The target is a DUF2789 domain-containing protein from Pseudomonadaceae, or possibly one domain of it: MEMPIRNLSTLFDQLGLQSDPSSIDTFIGSHMLSDDVAVSEAPFWTPAQATLLKEELLEDADWAPIVDELNERLHPRH

The starting binder is an antibody Fv with these heavy and light variable domains: VH: QVQLQESGPGLVAPSQSLSITCTVSGFSLTDGSVNWVRQPPGKGLEWLGMISKGGTTYYNSALKSRLSISKDNSKSQVFLKMNSLHTDDTARYYCARSRGIFIKYWGQGTTLTVSS VL: DIVLTQSPASLSASVGETVTITCRASGNLYREIAWYQQKQGKSPQLLVYYFSGKEDGVPSRFSGSGSGTQYSLKINSLQPDDFGSYYCQHHESSVTTFGGGTKLEIK

Modelled complex:
């Protein structure tokens, strides 16, 4: 039995967002966060999206690295 | 109510292997991850590793070569195995469940003494 | 890997004093930090999550603060029940890191 694929695209699917590379890049470019705001606490999530991130995805060690990848991409590089 | 309880051998000779069982209740192992943390006498907390709800394991890089974590979802049990024990492995061993990215539910811990 | 350095390693204080324990990180935590209290002979207990959120039942005299790489736990007006050890914690990419701990002793 093959393991489910987990990447940014499948993360965006879980969040109900368009998940093609261009849509992901557009989302990231328009939703940059300040250094004090983790992705799970971002103001632009719906309540359902925020709950999914906090209660299901970050608690799941198989998803947490992907959520952390999105977190890095949503923050200005230094 | 979420509960975790550790069960282990208590005393083990050097060079042997450790096996500790964590029995959980109040949640399914398919819905939550379990961490292992140890604490040598008089010292701080050291995270050992975890097993995800899907069965993927992650380990403290310094100990990875000696550790194995597994589980049996149907028995609500998580297992910690550590090979090639030395006296430095004497500690209290906890299993603990996360809530989000923080560890919220802790077992009472079980003491392992490694002594010849 | 993120390293968490707590200071002080130990601290003696009297009932009624205010103390501050610090946790310094080798990289930005994005305020994803927790604080734990461990009383002698007991399991650790979560006090503060996401830098400043308090668990149910945690007294108002405990407060967490900080940003970036610098975080603090403040305990106002120490009570006898507050003595023990305190740990900060961060989680990144399924790896958990604890600070080295701060032992708070009665003077």
């Amino acid at each position: 039995m093959e393991m489910p694929i987990r990447n940014l695209s499948t993360l965006f699917d879980q969040l109900g967002l368009q998940s093609d590379p261009s849509s992901i890049d557009t989302f990231i470019g328009s939703h940059m966060l300040s250094d004090d705001v983790a992705v799970s606490e971002a103001p632009f999530w719906t309540p359902a999206q925020a709950t999914l991130l906090k209660e299901e995805l970050l608690e799941d060690a198989d998803w947490a690295p992907i959520v952390d990848e999105l977190n890095e991409r949503l923050h200005p590089r230094h | 109510q979420v509960q975790l309880q550790e069960s282990g051998p208590g005393l083990v000779a050097p060079s042997q292997s450790l096996s500790i069982t964590c029995t959980v209740s109040g949640f399914s192992l398919t819905d939550g991850s379990v961490n292992w943390v140890r604490q040598p006498p008089g010292k701080g907390l050291e995270w050992l590793g975890m097993i995800s709800k899907g069965g993927t394991t992650y380990y403290n890089s310094a100990l990875k070569s000696r550790l194995s974590i597994s589980k049996d979802n149907s028995k609500s049990q998580v297992f910690l195995k550590m090979n090639s024990l030395h006296t430095d492995d004497t500690a209290r061993y906890y299993c603990a469940r996360s809530r989000g990215i923080f560890i919220k539910y802790w077992g009472q811990g079980t003491t392992l003494t490694v002594s010849s | 890997d993120i390293v968490l350095t707590q200071s002080p390693a130990s601290l003696s204080a009297s009932v009624g004093e205010t103390v501050t324990i610090t946790c310094r990180a080798s990289g930005n935590l994005y305020r994803e930090i927790a604080w734990y209290q461990q009383k002698q002979g007991k399991s650790p207990q979560l006090l503060v999550y996401y830098f400043s959120g308090k668990e149910d039942g945690v007294p108002s005299r405990f407060s967490g603060s900080g940003s970036g790489t610098q975080y603090s736990l403040k305990i106002n007006s120490l009570q006898p029940d507050d003595f023990g050890s305190y740990y900060c914690q961060h989680h990144e990419s399924s790896v958990t890191t604890f600070g080295g701990g701060t032992k708070l002793e009665i003077k």

The site spans the target's helical residues Ser40, Glu41, Lys54, Glu55, Leu58, Glu59, Ala64, Pro65, Asp68 and Asn71, plus loop residues Asp35 to Ala38, Asp60 to Asp62, His75 and His78. Binder residues are marked heavy or light and numbered sequentially along each chain; unmarked residues are the target's.

Every structure and outcome here is computed, and nothing is measured. Each step is compared with the incumbent, the best design up to that point.

Q: Step 1 makes the swap light N28F in CDR-L1. The starting design has no reliable pose, so the asparagine has no known partner. Which is predicted to bind more strongly, variant or incumbent?

A: The variant appears stronger and becomes the incumbent. A pose emerges with light Phe28 against His78. The ring probably offers a broad contact surface that the small, polar asparagine cannot.

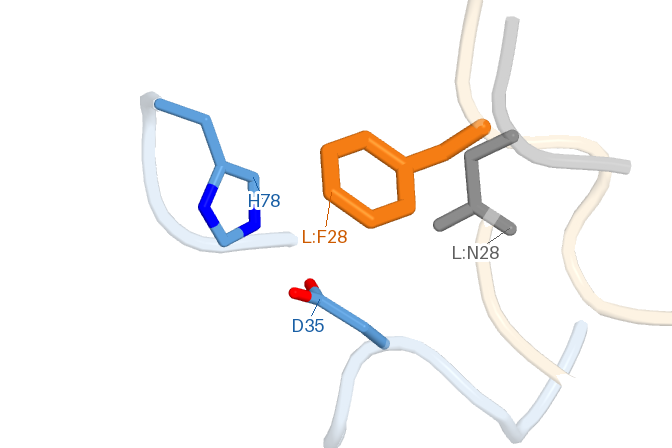
Light N28F beside Asp35 and His78, with the old side chain gray, the new one orange and target residues blue. Throughout, dashed lines are the polar contacts of just the one model drawn; some don't hold up in repeat predictions, and the text doesn't count them.

Q: In CDR-H2, heavy Ser52 touches Ala61, and both it and heavy Thr56 hydrogen-bond to Asp62. Suppose heavy S52T/T56A were present. Would the modelled binder be poorer?

A: Yes, far poorer in the prediction, and the incumbent stays. The variant cannot be placed reliably. Alanine removes a hydroxyl that serves Asp62, and threonine's extra methyl may crowd the other, though the two effects cannot be separated.

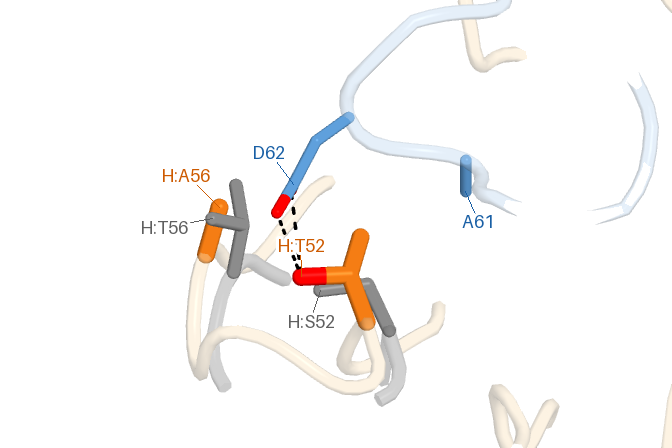
Heavy S52T/T56A with Ala61 and Asp62.

Q: Light Glu32 in CDR-L1 rests against Ala38, close to the like charge of Asp68. Light Ser93 in CDR-L3 touches Pro65 and hydrogen-bonds through its backbone to Asp68. Does light E32L/S93T leave the target more firmly bound in the model?

A: No, less firmly, by prediction, so both swaps are dropped. The pose becomes uncertain. Any relief from charge repulsion seems outweighed, perhaps because a branched side chain fits poorly at one position or both.

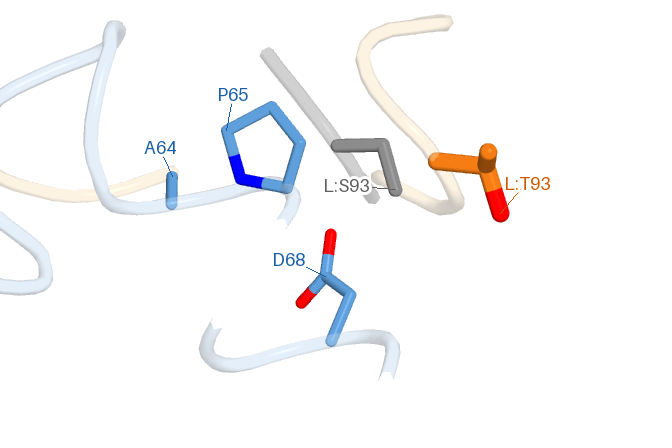
Light S93T with Ala64, Pro65 and Asp68.

Q: Heavy Gly100 in CDR-H3 makes a backbone hydrogen bond to Glu59. Does heavy G100I do anything to predicted binding?

A: Yes, it strengthens it in the model, and the swap is kept. Heavy Ile100 retains the bond and lies against Lys54 and Leu58, although heavy Ser52 loses touch with Ala61. Leucine and the hydrocarbon stem of lysine suit a nonpolar partner, so isoleucine likely covers surface that glycine leaves bare.

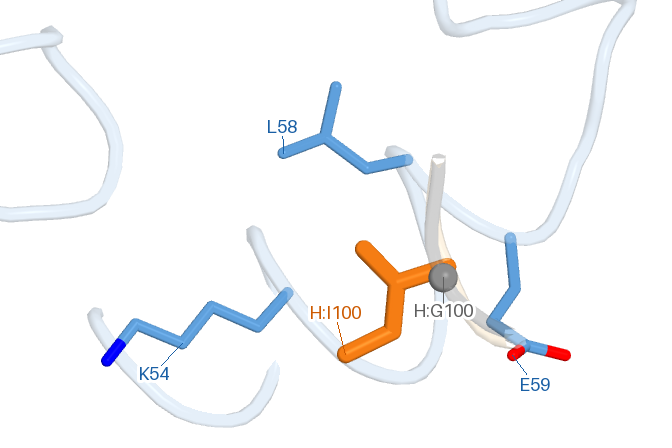
Heavy G100I with Lys54, Leu58 and Glu59.

Q: Heavy Gly32 in CDR-H1 has no lasting target contact, while heavy Ile100 meets Lys54, Leu58 and Glu59. How would heavy G32Y/I100F change the modelled interaction?

A: It is predicted to weaken it greatly, and the incumbent stands. Heavy Phe100 keeps the same partners, heavy Tyr32 grazes Glu59, and light Tyr50 gains contact with Ala38 and Glu41. These contacts do not explain the loss. Two added rings may strain the loops.

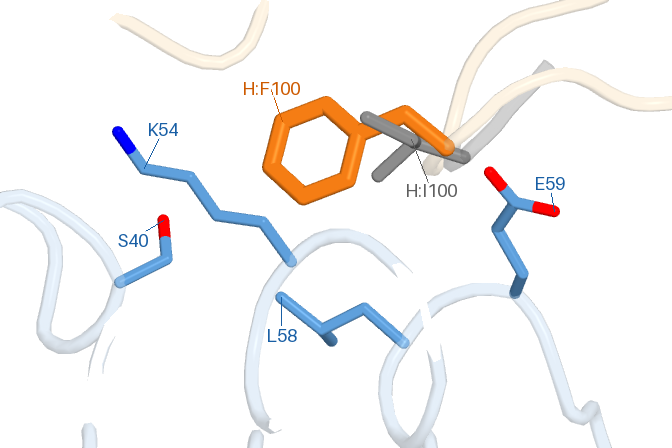
Heavy I100F with Ser40, Lys54, Leu58 and Glu59.

Q: Heavy Tyr58 in CDR-H2 leans on Ala61 and hydrogen-bonds to its backbone and to Asp62. Light Arg31 in CDR-L1 lies against Asp36. Rank heavy Y58N with light R31K against the incumbent: which is expected to bind more strongly?

A: The incumbent, by a wide predicted margin, and it stays. No dependable pose remains. Asparagine probably lacks the reach for tyrosine's several jobs, but lysine's share of the loss is unknown.

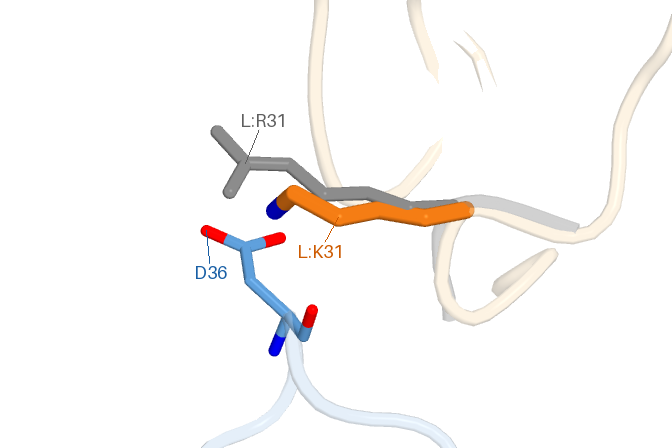
Light R31K near Asp36, with the variant laid onto the earlier design's pose.

Q: Light Phe28 now touches Asp35, and light Tyr30, also in CDR-L1, spans Asp35, Ala38 and His75. With light F28M/Y30T, would the predicted binder be poorer?

A: Yes, much poorer in the model, and neither swap survives. The binder has no clear placement. Losing two rings at once plausibly leaves this patch short of contact surface.

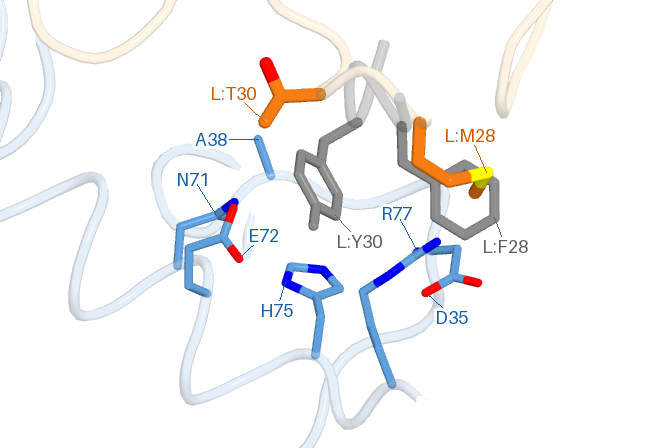
Light F28M/Y30T with Asp35, Ala38, Asn71, Glu72, His75 and Arg77, the variant laid onto the earlier design's pose.

Q: Light Tyr30 still covers Asp35, Ala38 and His75. I'm curious whether light Y30N alone is expected to hold the target more firmly. Does it?

A: No, far less firmly in the prediction, so tyrosine remains. Again the pose is unresolved, and this time a single swap is responsible. Asparagine, like threonine, is probably too short to bridge these residues.

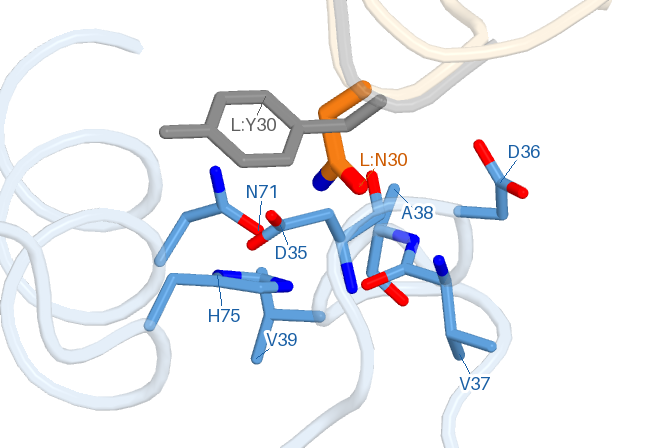
Light Y30N with Asp35 to Val39, Asn71 and His75, the variant laid onto the earlier design's pose.

Q: Light His91 in CDR-L3 only brushes Ala64. Does light H91R affect computed binding at all?

A: Yes, it is predicted to strengthen it, giving a new incumbent. Light Arg91 hydrogen-bonds to the backbone of Leu58. Its length likely brings a donor within reach of that carbonyl, and positive charge may suit the acidic surroundings.

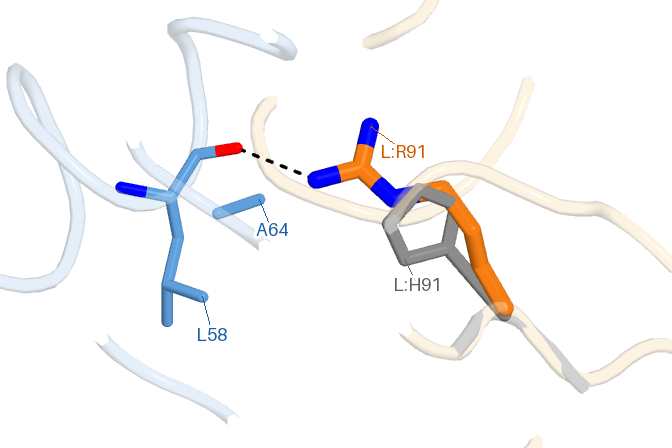
Light H91R with Leu58 and Ala64.

Q: Light Arg31 sits against Asp36. How would light R31N alter the predicted interaction?

A: It would weaken it in the model, so arginine stays. Light Asn31 still touches Asp36 and adds a hydrogen bond to its backbone, but light Tyr30 loses contact with Asp35. The new bond apparently cannot repay that loss and the removal of positive charge beside two aspartates.

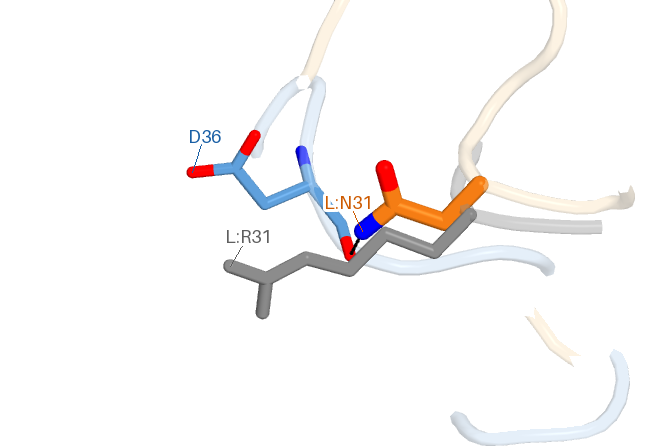
Light R31N with Asp36.

Q: Light Tyr30 at this point contacts Asp35, Ala38 and His75 and hydrogen-bonds to Glu72. Between light Y30H and the incumbent, which is predicted to bind more strongly?

A: Neither; they look about equivalent, and the incumbent is retained. Light His30 touches the same three residues and trades the Glu72 bond for one to the Asp35 backbone, while light Tyr50 gains a bond to the Ala38 backbone. The smaller ring seems large enough to stand in.

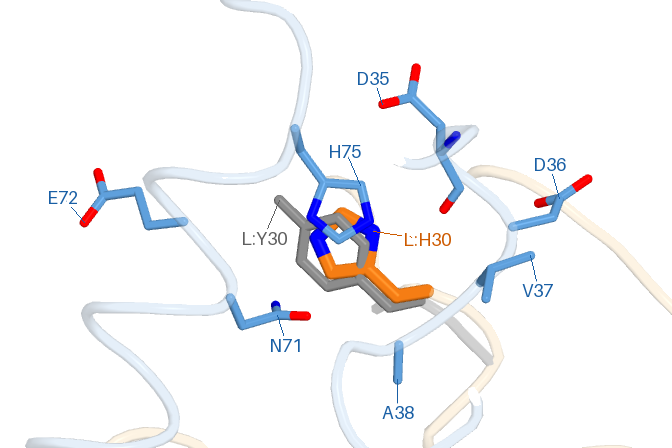
Light Y30H with Asp35 to Ala38, Asn71, Glu72 and His75.

Q: Heavy Ser98 in CDR-H3 skims Glu59, and light Ile33 in CDR-L1 makes no regular target contact. Suppose heavy S98L and light I33V were present. Would the modelled binder be poorer?

A: No, it is predicted to be better, and both swaps carry forward. Heavy Leu98 still only skims Glu59, and light Val33 stays off the target, so contacts offer no explanation. Either swap might help settle the loops from within.

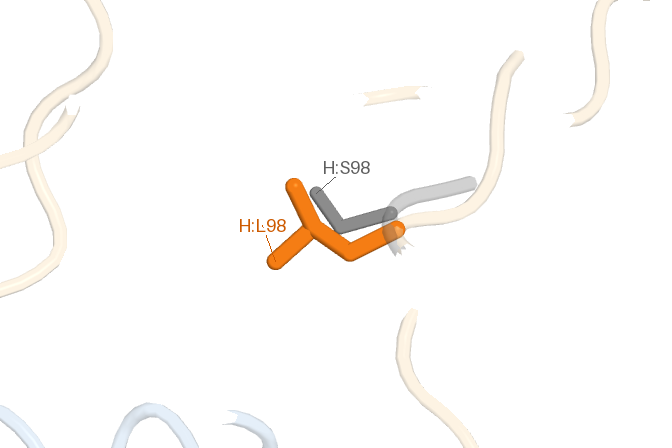
Heavy S98L, with no target residue close enough to be drawn.

Q: Light Arg31 continues to rest on Asp36. Would light R31Y leave the target more firmly bound in the prediction?

A: No, the computed hold is far weaker, and the swap is discarded. The binder adopts a different pose, with light Tyr31 against Leu58 and Ala64. Together with the asparagine result, this suggests that arginine helps anchor the loop at Asp36.

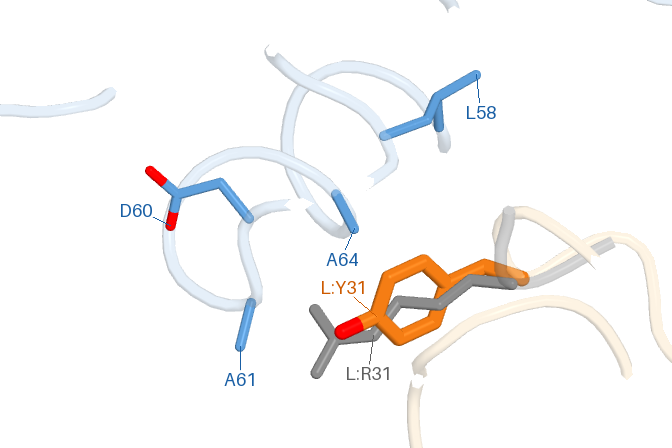
Light R31Y with Leu58, Asp60, Ala61 and Ala64, the old binder laid onto the new pose.

Q: Heavy Ser33 in CDR-H1 has slight contact with Glu59. Light Tyr30 now touches Ala38 and His75 and bonds to Glu72. Do heavy S33G and light Y30R together do anything to predicted binding?

A: Yes, they strengthen it in the model, and the pair is adopted. Light Arg30 keeps Ala38 and His75, forms a salt bridge with Asp35 and hydrogen-bonds to its backbone. Heavy Gly33 has no steady partner. Elsewhere, heavy Arg99 loses a salt bridge with Glu59, and light Glu92 is no longer near the like charge of Glu72. Arginine's reach and charge plausibly help, but neither swap is tested alone.

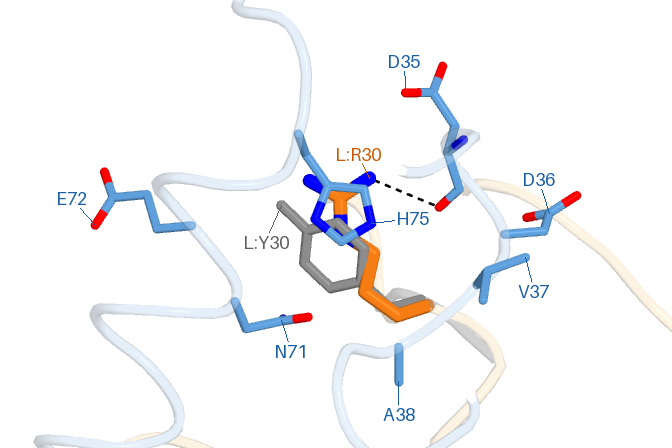
Light Y30R with Asp35 to Ala38, Asn71, Glu72 and His75.

Q: Heavy Arg99 in CDR-H3 forms a salt bridge with Glu55. How would heavy R99I change the computed interaction?

A: It is expected to weaken it sharply, so the incumbent holds. Heavy Ile99 merely grazes Glu59. A nonpolar side chain cannot pair with Glu55, which likely accounts for the drop.

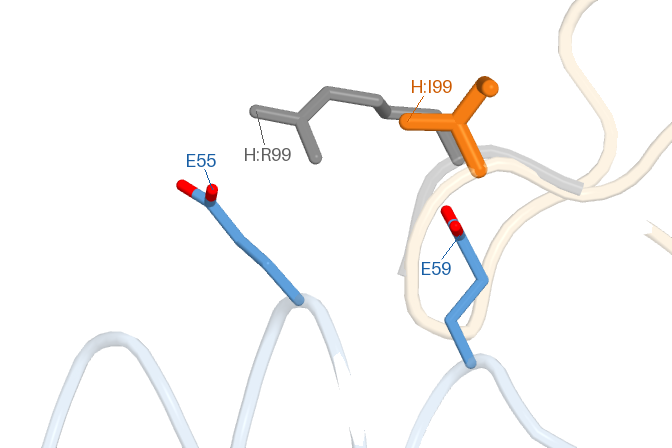
Heavy R99I with Glu55 and Glu59.

Q: Light Arg91 hydrogen-bonds to the Leu58 backbone. Rank light R91L against the incumbent: which is predicted to bind more strongly?

A: The incumbent appears far stronger and remains. The variant finds no trustworthy pose. Leucine's side chain can donate no hydrogen bond and histidine's is short, so the position seems to need both reach and a donor.

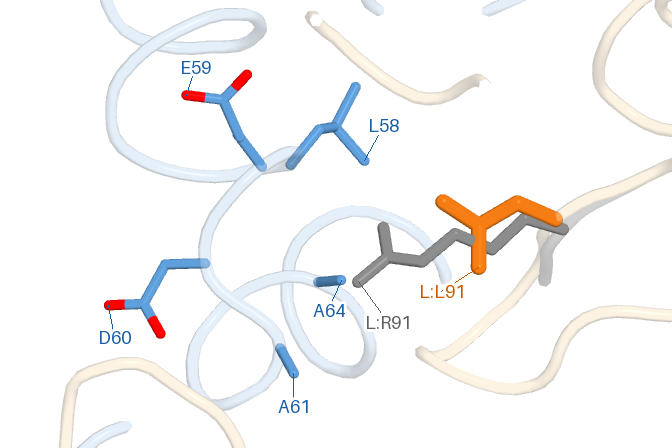
Light R91L with Leu58 to Ala61 and Ala64, the variant laid onto the earlier design's pose.

The best design overall comes from step 14 and carries heavy S33G/S98L/G100I and light N28F/Y30R/I33V/H91R. It is predicted to bind far better than the start, with a confidently modelled interface.

Its sequences are: VH: QVQLQESGPGLVAPSQSLSITCTVSGFSLTDGGVNWVRQPPGKGLEWLGMISKGGTTYYNSALKSRLSISKDNSKSQVFLKMNSLHTDDTARYYCARLRIIFIKYWGQGTTLTVSS VL: DIVLTQSPASLSASVGETVTITCRASGFLRREVAWYQQKQGKSPQLLVYYFSGKEDGVPSRFSGSGSGTQYSLKINSLQPDDFGSYYCQHRESSVTTFGGGTKLEIK

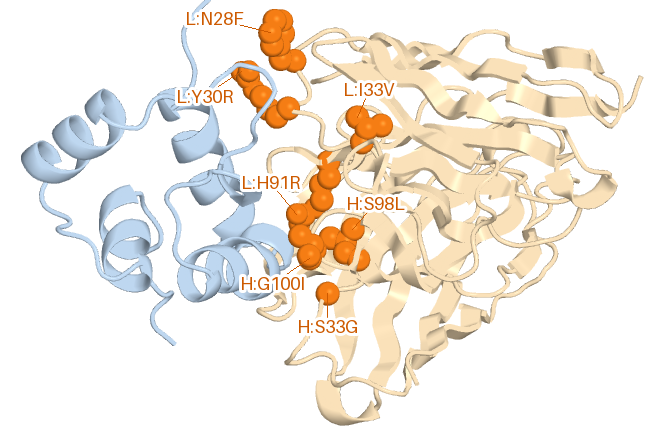
The whole final complex, with the target pale blue, the binder pale orange and side chains that differ from the start as orange spheres.

Against this acidic site, the predictions favor well-placed arginines: heavy 99 for Glu55, light 91 for the Leu58 backbone and light 31 beside Asp36. Light 30 needs a side chain large enough to reach Ala38 and His75. Tyrosine and histidine serve about equally, and arginine, favored together with heavy Gly33, also pairs with Asp35.

The models also favor nonpolar contact from light Phe28 at Asp35 and His78, and from heavy Ile100 and Ile101 along Lys54 to Leu58. The hydroxyls of heavy Ser52, Thr56 and Tyr58 converge on Asp62 and look worth keeping, as do light Glu32 and Ser93, though all are changed only in pairs.

The predictions argue against short side chains at light 30, asparagine or tyrosine at light 31, nonpolar replacements at heavy 99 or light 91, and rings added together at heavy 32 and 100.